Interviewer: The target is a Rieske domain-containing protein from Sulfolobaceae: MLTFTQINGYPVMVYNKDGINYYWLAGCPHKKRPLNDAKVYDDKIECPFHHAVFSLISGELLTPPKSKTPCINCKLVRIIVSNDKISFEGEPFIPQLPDKKS

The starting nanobody, numbered sequentially like the target, is: EVQLLESGGGEVQPGGSLRLSCAASGFTLSNYIMSWYRQAPGKQREWVSEIVASYLILYAESVKGRFTISRDNAKNTLYLQMSSLRAEDTAVYYCAKITYSKPPKVNFHWGQGTLVTVKP

Designer: All structures and binding effects here are computed predictions, not measurements.

Interviewer: What does the first swap, I33D in CDR1, do?

Designer: It ranks far worse. Ile33 rests against the target's Tyr23 and Val81, and with aspartate no reliable binding pose emerges. Burying a charge against that hydrophobic patch is probably costly.

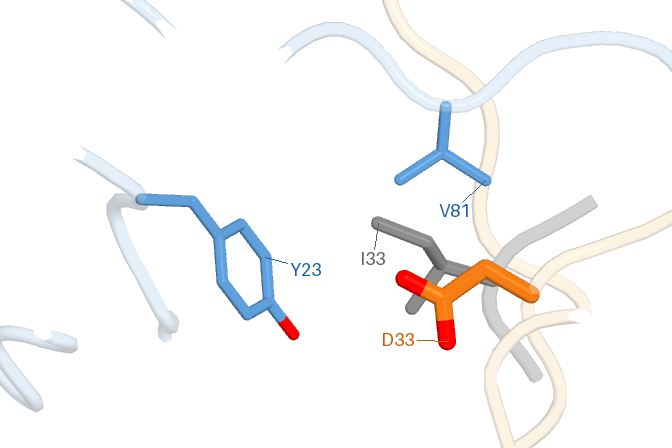
I33D beside target Tyr23 and Val81, with the old side chain gray, the new one orange and target residues blue. Each close-up shows one of several predicted models, with close polar atoms joined by dashes; some don't hold up in repeat predictions, and the text doesn't count them.

Interviewer: What about E50T+A53N in CDR2?

Designer: Predicted affinity is far lower, and the pose becomes uncertain. Glu50 hydrogen-bonds to target Asn21 and Tyr23, while Ala53 touches target Asp84. Threonine may be too short or asparagine too bulky; this round cannot separate them.

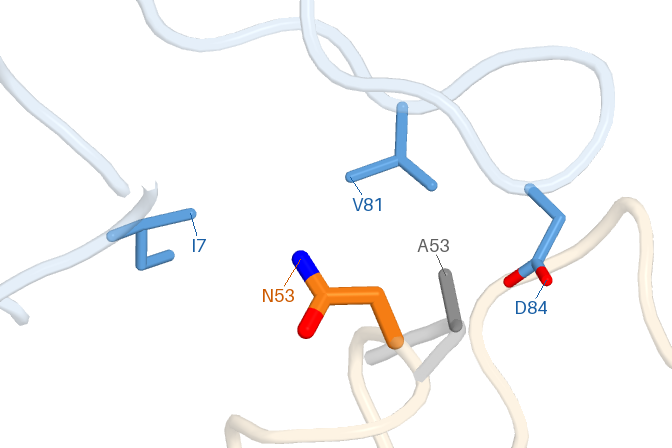
A53N near target Ile7, Val81 and Asp84, with the variant laid onto the earlier pose.

Interviewer: And L56G, also in CDR2?

Designer: It underperforms in silico. Leu56 lies against target Thr5, Ile7 and Tyr23. Glycine has no side chain to cover them, which may be why the binder finds no convincing position.

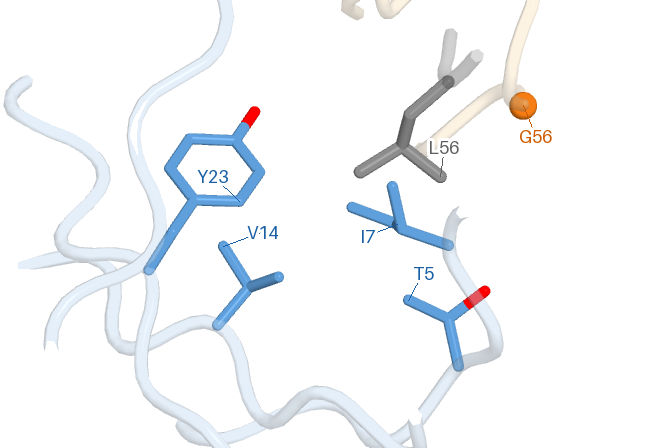
L56G near target Thr5, Ile7, Val14 and Tyr23.

Interviewer: How does A53S fare?

Designer: It ranks far better and becomes the best design so far. Ser53 keeps the contact with target Asp84 and adds target Ile86. Binder Ser30 and Ser54 gain hydrogen bonds to target Asn83 and Asp84, respectively, although binder Asn31 and Tyr55 lose some packing. The benefit may come from the loops settling differently.

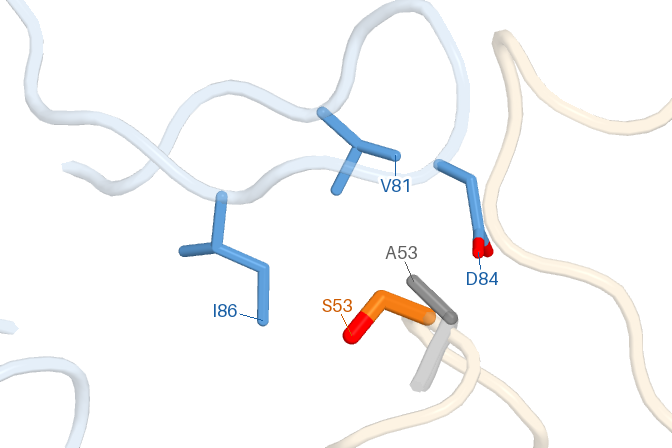
A53S beside target Val81, Asp84 and Ile86.

Interviewer: With Ser53 in place, what does N31Q in CDR1 do?

Designer: The variant is expected to be a much weaker binder. Asn31 hydrogen-bonds to the backbone of target Asn83, and glutamine leaves no dependable pose. Both carry an amide, so the extra length probably misplaces it.

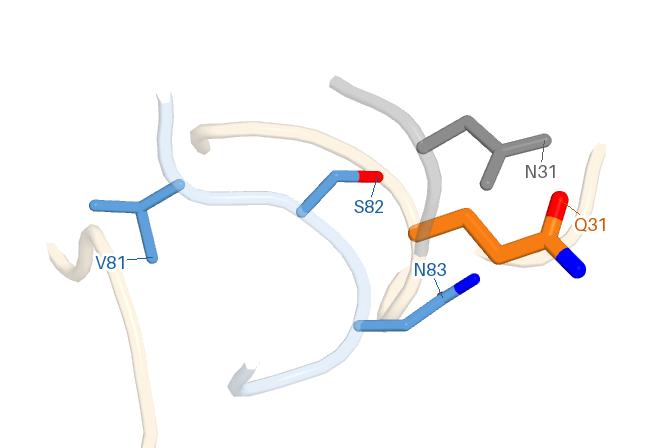
N31Q beside target Val81, Ser82 and Asn83.

Interviewer: What happens with S101D+P104G in CDR3?

Designer: Predicted affinity is higher, and both swaps join the best design so far. Neither serine nor aspartate at 101 holds a lasting target contact. Pro104 leans on target Ser58, whereas glycine only grazes it and its neighbor Ile57. The backbone of binder Tyr100 gains a hydrogen bond to target Arg78. Added flexibility or charge might help, but neither swap can be credited alone.

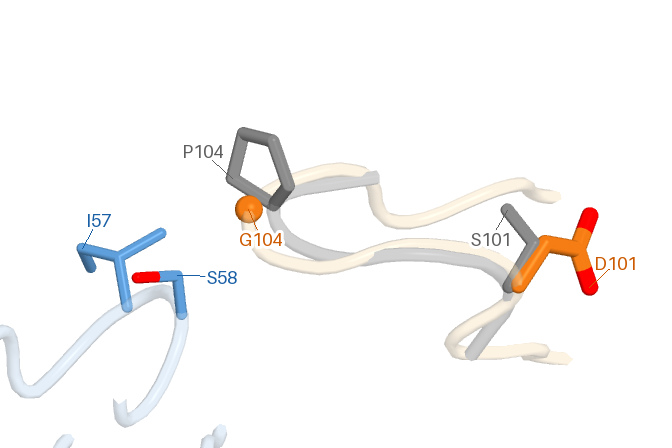
S101D+P104G with target Ile57 and Ser58.

Interviewer: And Y55N+G104P, spanning CDR2 and CDR3?

Designer: The pair is predicted to be harmless but brings no gain, so it is dropped. Tyr55 only skims target Ile7 and Asp84, and asparagine still skims that isoleucine. Proline, like glycine, hardly meets target Ile57 and Ser58. Such marginal contacts may matter little, or the swaps may offset each other.

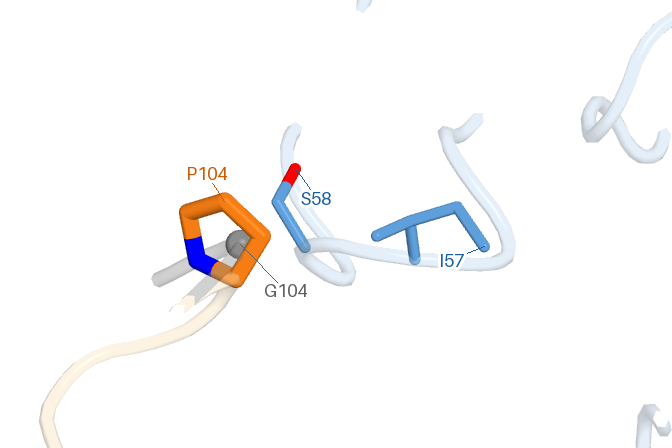
G104P beside target Ile57 and Ser58.

Interviewer: How about S53N+S54R in CDR2?

Designer: It underperforms heavily in silico. Asn53 retains contact with target Asp84 and Ile86, while Arg54 trades serine's hydrogen bonds to that aspartate for a salt bridge. Binder Tyr100 also loses its bond to target Arg78. Pairing charges may not repay the loss of well-placed hydrogen bonds, though Asn53 could share the blame.

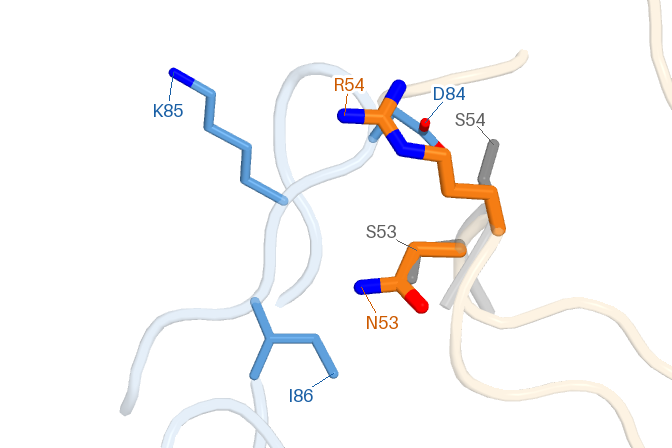
S53N+S54R beside target Asp84, Lys85 and Ile86.

Interviewer: What does V106W do in CDR3?

Designer: It is predicted to be very harmful. Val106 sits on target Ile20 and Tyr22. Tryptophan also reaches target Tyr23, but binder Tyr100 loses its hydrogen bonds to target Asn21 and Arg78. The large ring seems to win contact at its neighbor's expense.

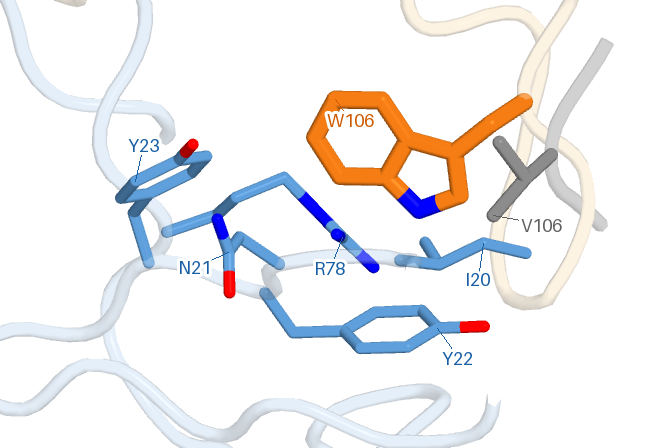
V106W among target Ile20, Asn21, Tyr22, Tyr23 and Arg78.

Interviewer: Back in CDR2, what about S53G?

Designer: It ranks far worse. Serine's packing against target Asp84 and Ile86 gives way to faint contact with target Val81 and Asp84. Binder Ser30 and Ser54 also lose hydrogen bonds, suggesting that a small side chain here braces both loops.

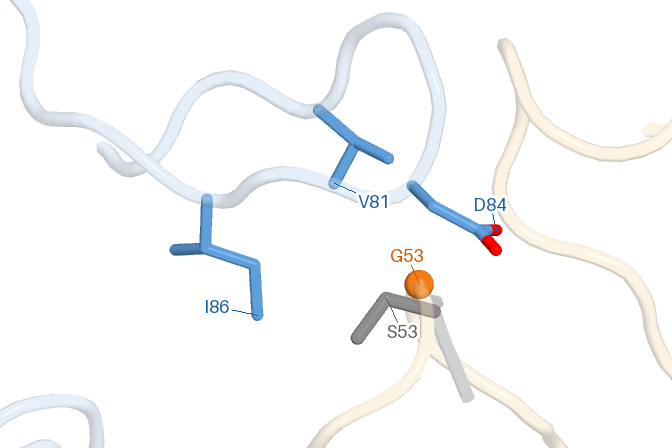
S53G beside target Val81, Asp84 and Ile86.

Interviewer: And N31R in CDR1?

Designer: Predicted affinity is much lower. Arginine loses the bond to the backbone of target Asn83, merely brushing that residue and target Val81. Binder Ser30 loses its hold on the same asparagine. A long side chain appears to fit this turn poorly.

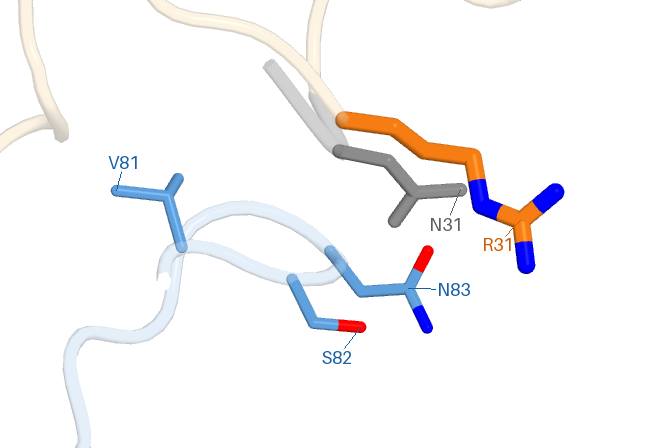
N31R beside target Val81, Ser82 and Asn83.

Interviewer: How does G104T in CDR3 compare?

Designer: It is expected to give a far weaker binder. Threonine meets target Ser58 more firmly than glycine does, yet binder Tyr100 loses its bond to target Arg78, and binder Ser30 its packing against target Asn83. A branched residue may distort the loop, though the contacts alone hardly explain so large a drop.

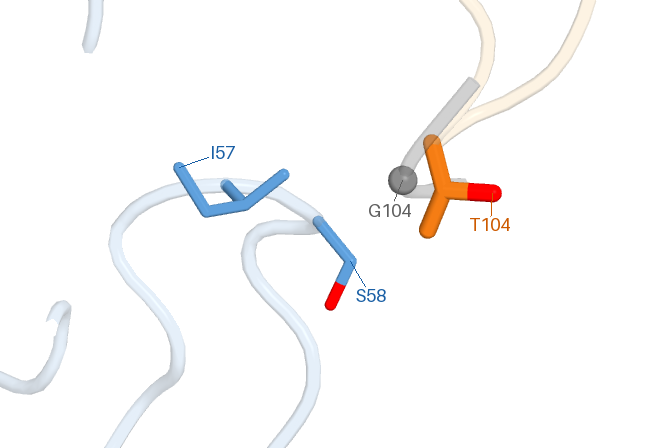
G104T beside target Ile57 and Ser58.

Interviewer: What comes of S54L+Y55W in CDR2?

Designer: It ranks about the same and is not kept. Leu54 gives up serine's hydrogen bonds to target Asp84, binder Ser53 loses its packing there, and Trp55 only grazes target Ile7, much as tyrosine does. Either those bonds are dispensable or the larger side chains somehow compensate.

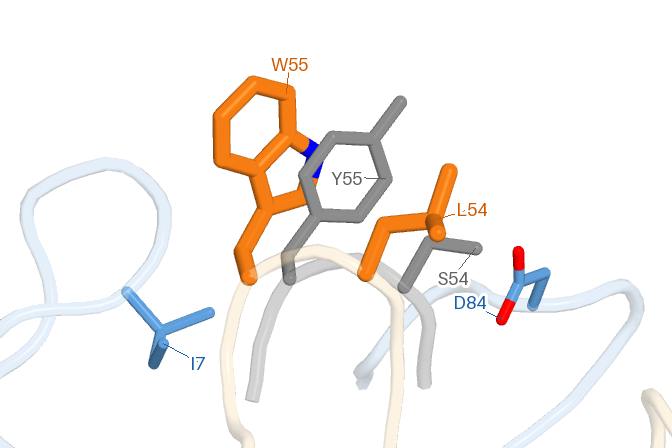
S54L+Y55W with target Ile7 and Asp84.

Interviewer: And Y100R in CDR3?

Designer: It underperforms in silico. Arginine preserves the hydrogen bonds to target Asn21 and Arg78, so these do not explain the result. Perhaps the aromatic ring fits better, or a positive charge is unwelcome near the target's arginine.

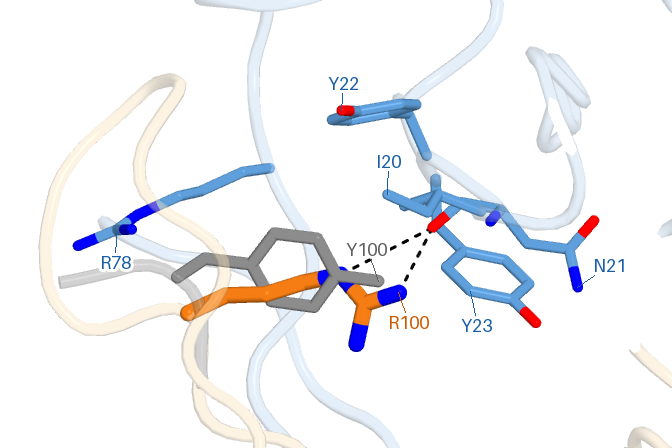
Y100R among target Ile20, Asn21, Tyr22, Tyr23 and Arg78.

Interviewer: What about S53A, restoring the original CDR2 residue?

Designer: It outperforms the serine version in silico and becomes the best design so far. Alanine keeps the contacts with target Asp84 and Ile86. Binder Tyr55 now nestles against target Ile7 and Ile86 and hydrogen-bonds to the latter's backbone, although binder Tyr100 loses its bond to target Arg78. Serine ranks higher without S101D+P104G and alanine with them, so the preference may depend on the rest of the binder; the contacts at 53 do not explain the reversal.

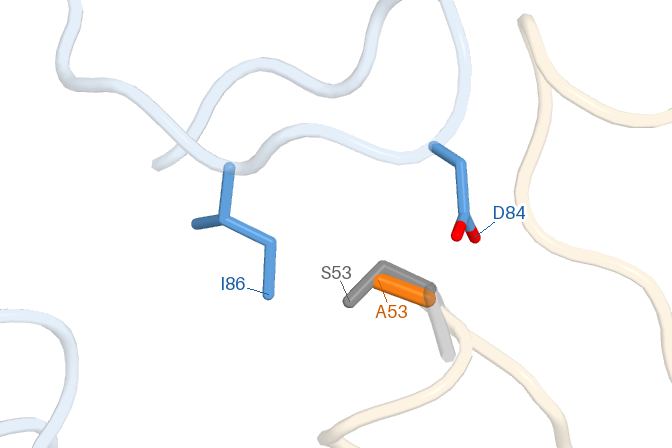
S53A beside target Asp84 and Ile86.

Interviewer: From there, how does L56I in CDR2 do?

Designer: Predicted affinity is lower. Both isomers touch target Ile7, Tyr23 and Ile86, but binder Ser30 and Ser54 lose hydrogen bonds to target Asn83 and Asp84, respectively. Branching closer to the backbone may nudge the loops out of alignment.

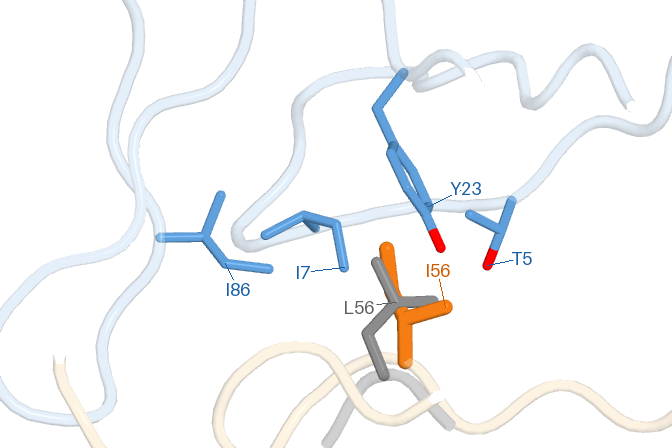
L56I among target Thr5, Ile7, Tyr23 and Ile86.

Interviewer: And S30H+L56Y, across CDR1 and CDR2?

Designer: The pair ranks far worse, with no trustworthy pose. Ser30 bonds backbone to backbone with target Asn83 and Asp84, while Leu56 covers target Ile7, Tyr23 and Ile86. A ring could crowd either site.

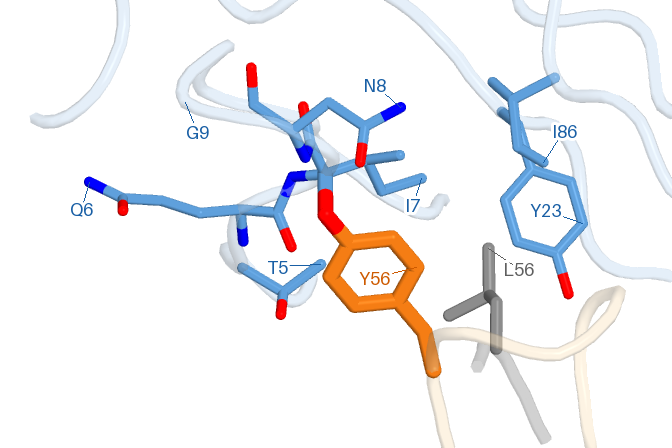
L56Y with nearby target residues including Ile7, Tyr23 and Ile86.

Interviewer: What does N31I do in CDR1?

Designer: It is predicted to be very harmful. Isoleucine replaces the bond to target Asn83 with packing there and on target Asp84, plus a backbone bond to the latter. The binder shifts, its Ser30 loses its backbone bonds, and its Ile33 leaves target Tyr23. The new contacts apparently cannot replace the old arrangement.

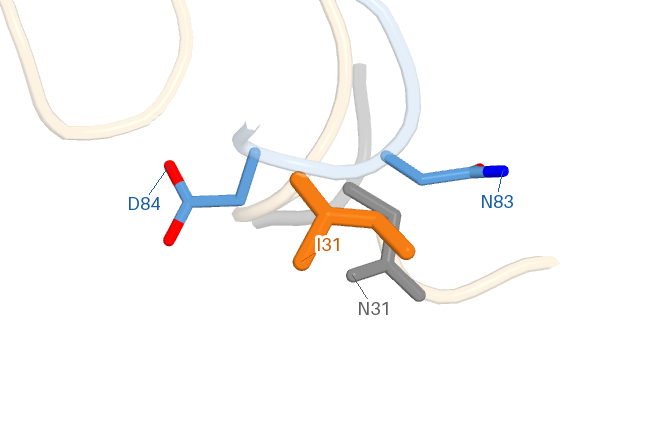
N31I beside target Asn83 and Asp84, with the old binder laid onto the new pose.

Interviewer: How about S30R+A53H, in CDR1 and CDR2?

Designer: Predicted affinity is far lower, and the binder cannot be placed reliably. Ser30 lies against target Asn83 and Asp84, and Ala53 against target Asp84 and Ile86. There is probably too little room for one or both replacements.

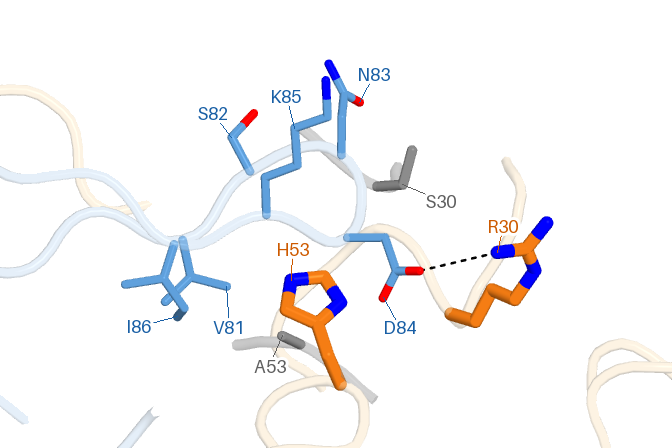
S30R+A53H beside the target stretch from Val81 to Ile86.

Interviewer: Which design is best overall?

Designer: The one carrying S101D+P104G, with position 53 back at alanine. It ranks far better than the start, and its interface is predicted with confidence: EVQLLESGGGEVQPGGSLRLSCAASGFTLSNYIMSWYRQAPGKQREWVSEIVASYLILYAESVKGRFTISRDNAKNTLYLQMSSLRAEDTAVYYCAKITYDKPGKVNFHWGQGTLVTVKP

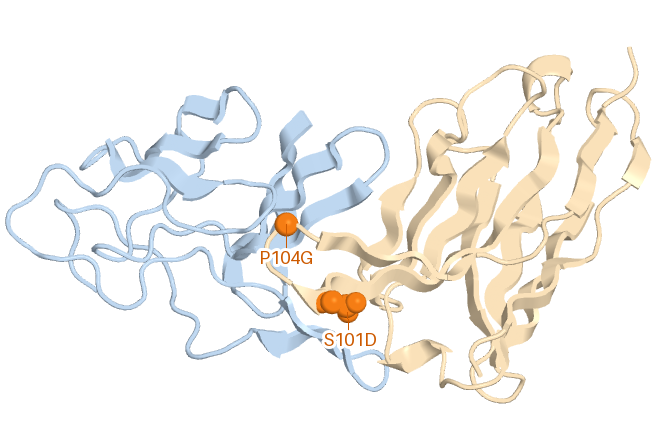
The final complex, with the target pale blue, the binder pale orange and side chains that differ from the start as orange spheres.

Interviewer: So what does this target want from a binder?

Designer: The predictions favor a close fit around the target's Asn83 and Asp84 turn, using the binder's Ser30 backbone, asparagine at 31, and alanine or serine at 53. They also favor hydrophobic cover for the target's strands: binder Ile33 on target Tyr23, binder Leu56 across target Ile7, Tyr23 and Ile86, and a compact binder Val106 on target Ile20 and Tyr22.

Binder Glu50 and Tyr100 supply hydrogen bonds around target Asn21. In the framework, Tyr37 bonds to target Gly19 and Arg71 pairs with target Asp84, though no swap tests either. In CDR3, Asp101 and Gly104 are favored together despite little direct contact.

Binder positions 54 and 55 tolerate some paired swaps. The predictions argue against aspartate at 33, glycine at 53 or 56, isoleucine at 56, arginine at 100, threonine at 104, tryptophan at 106, and added bulk at 30, 31 or 53. Here an extra contact often comes with lower predicted affinity when neighboring hydrogen bonds are lost.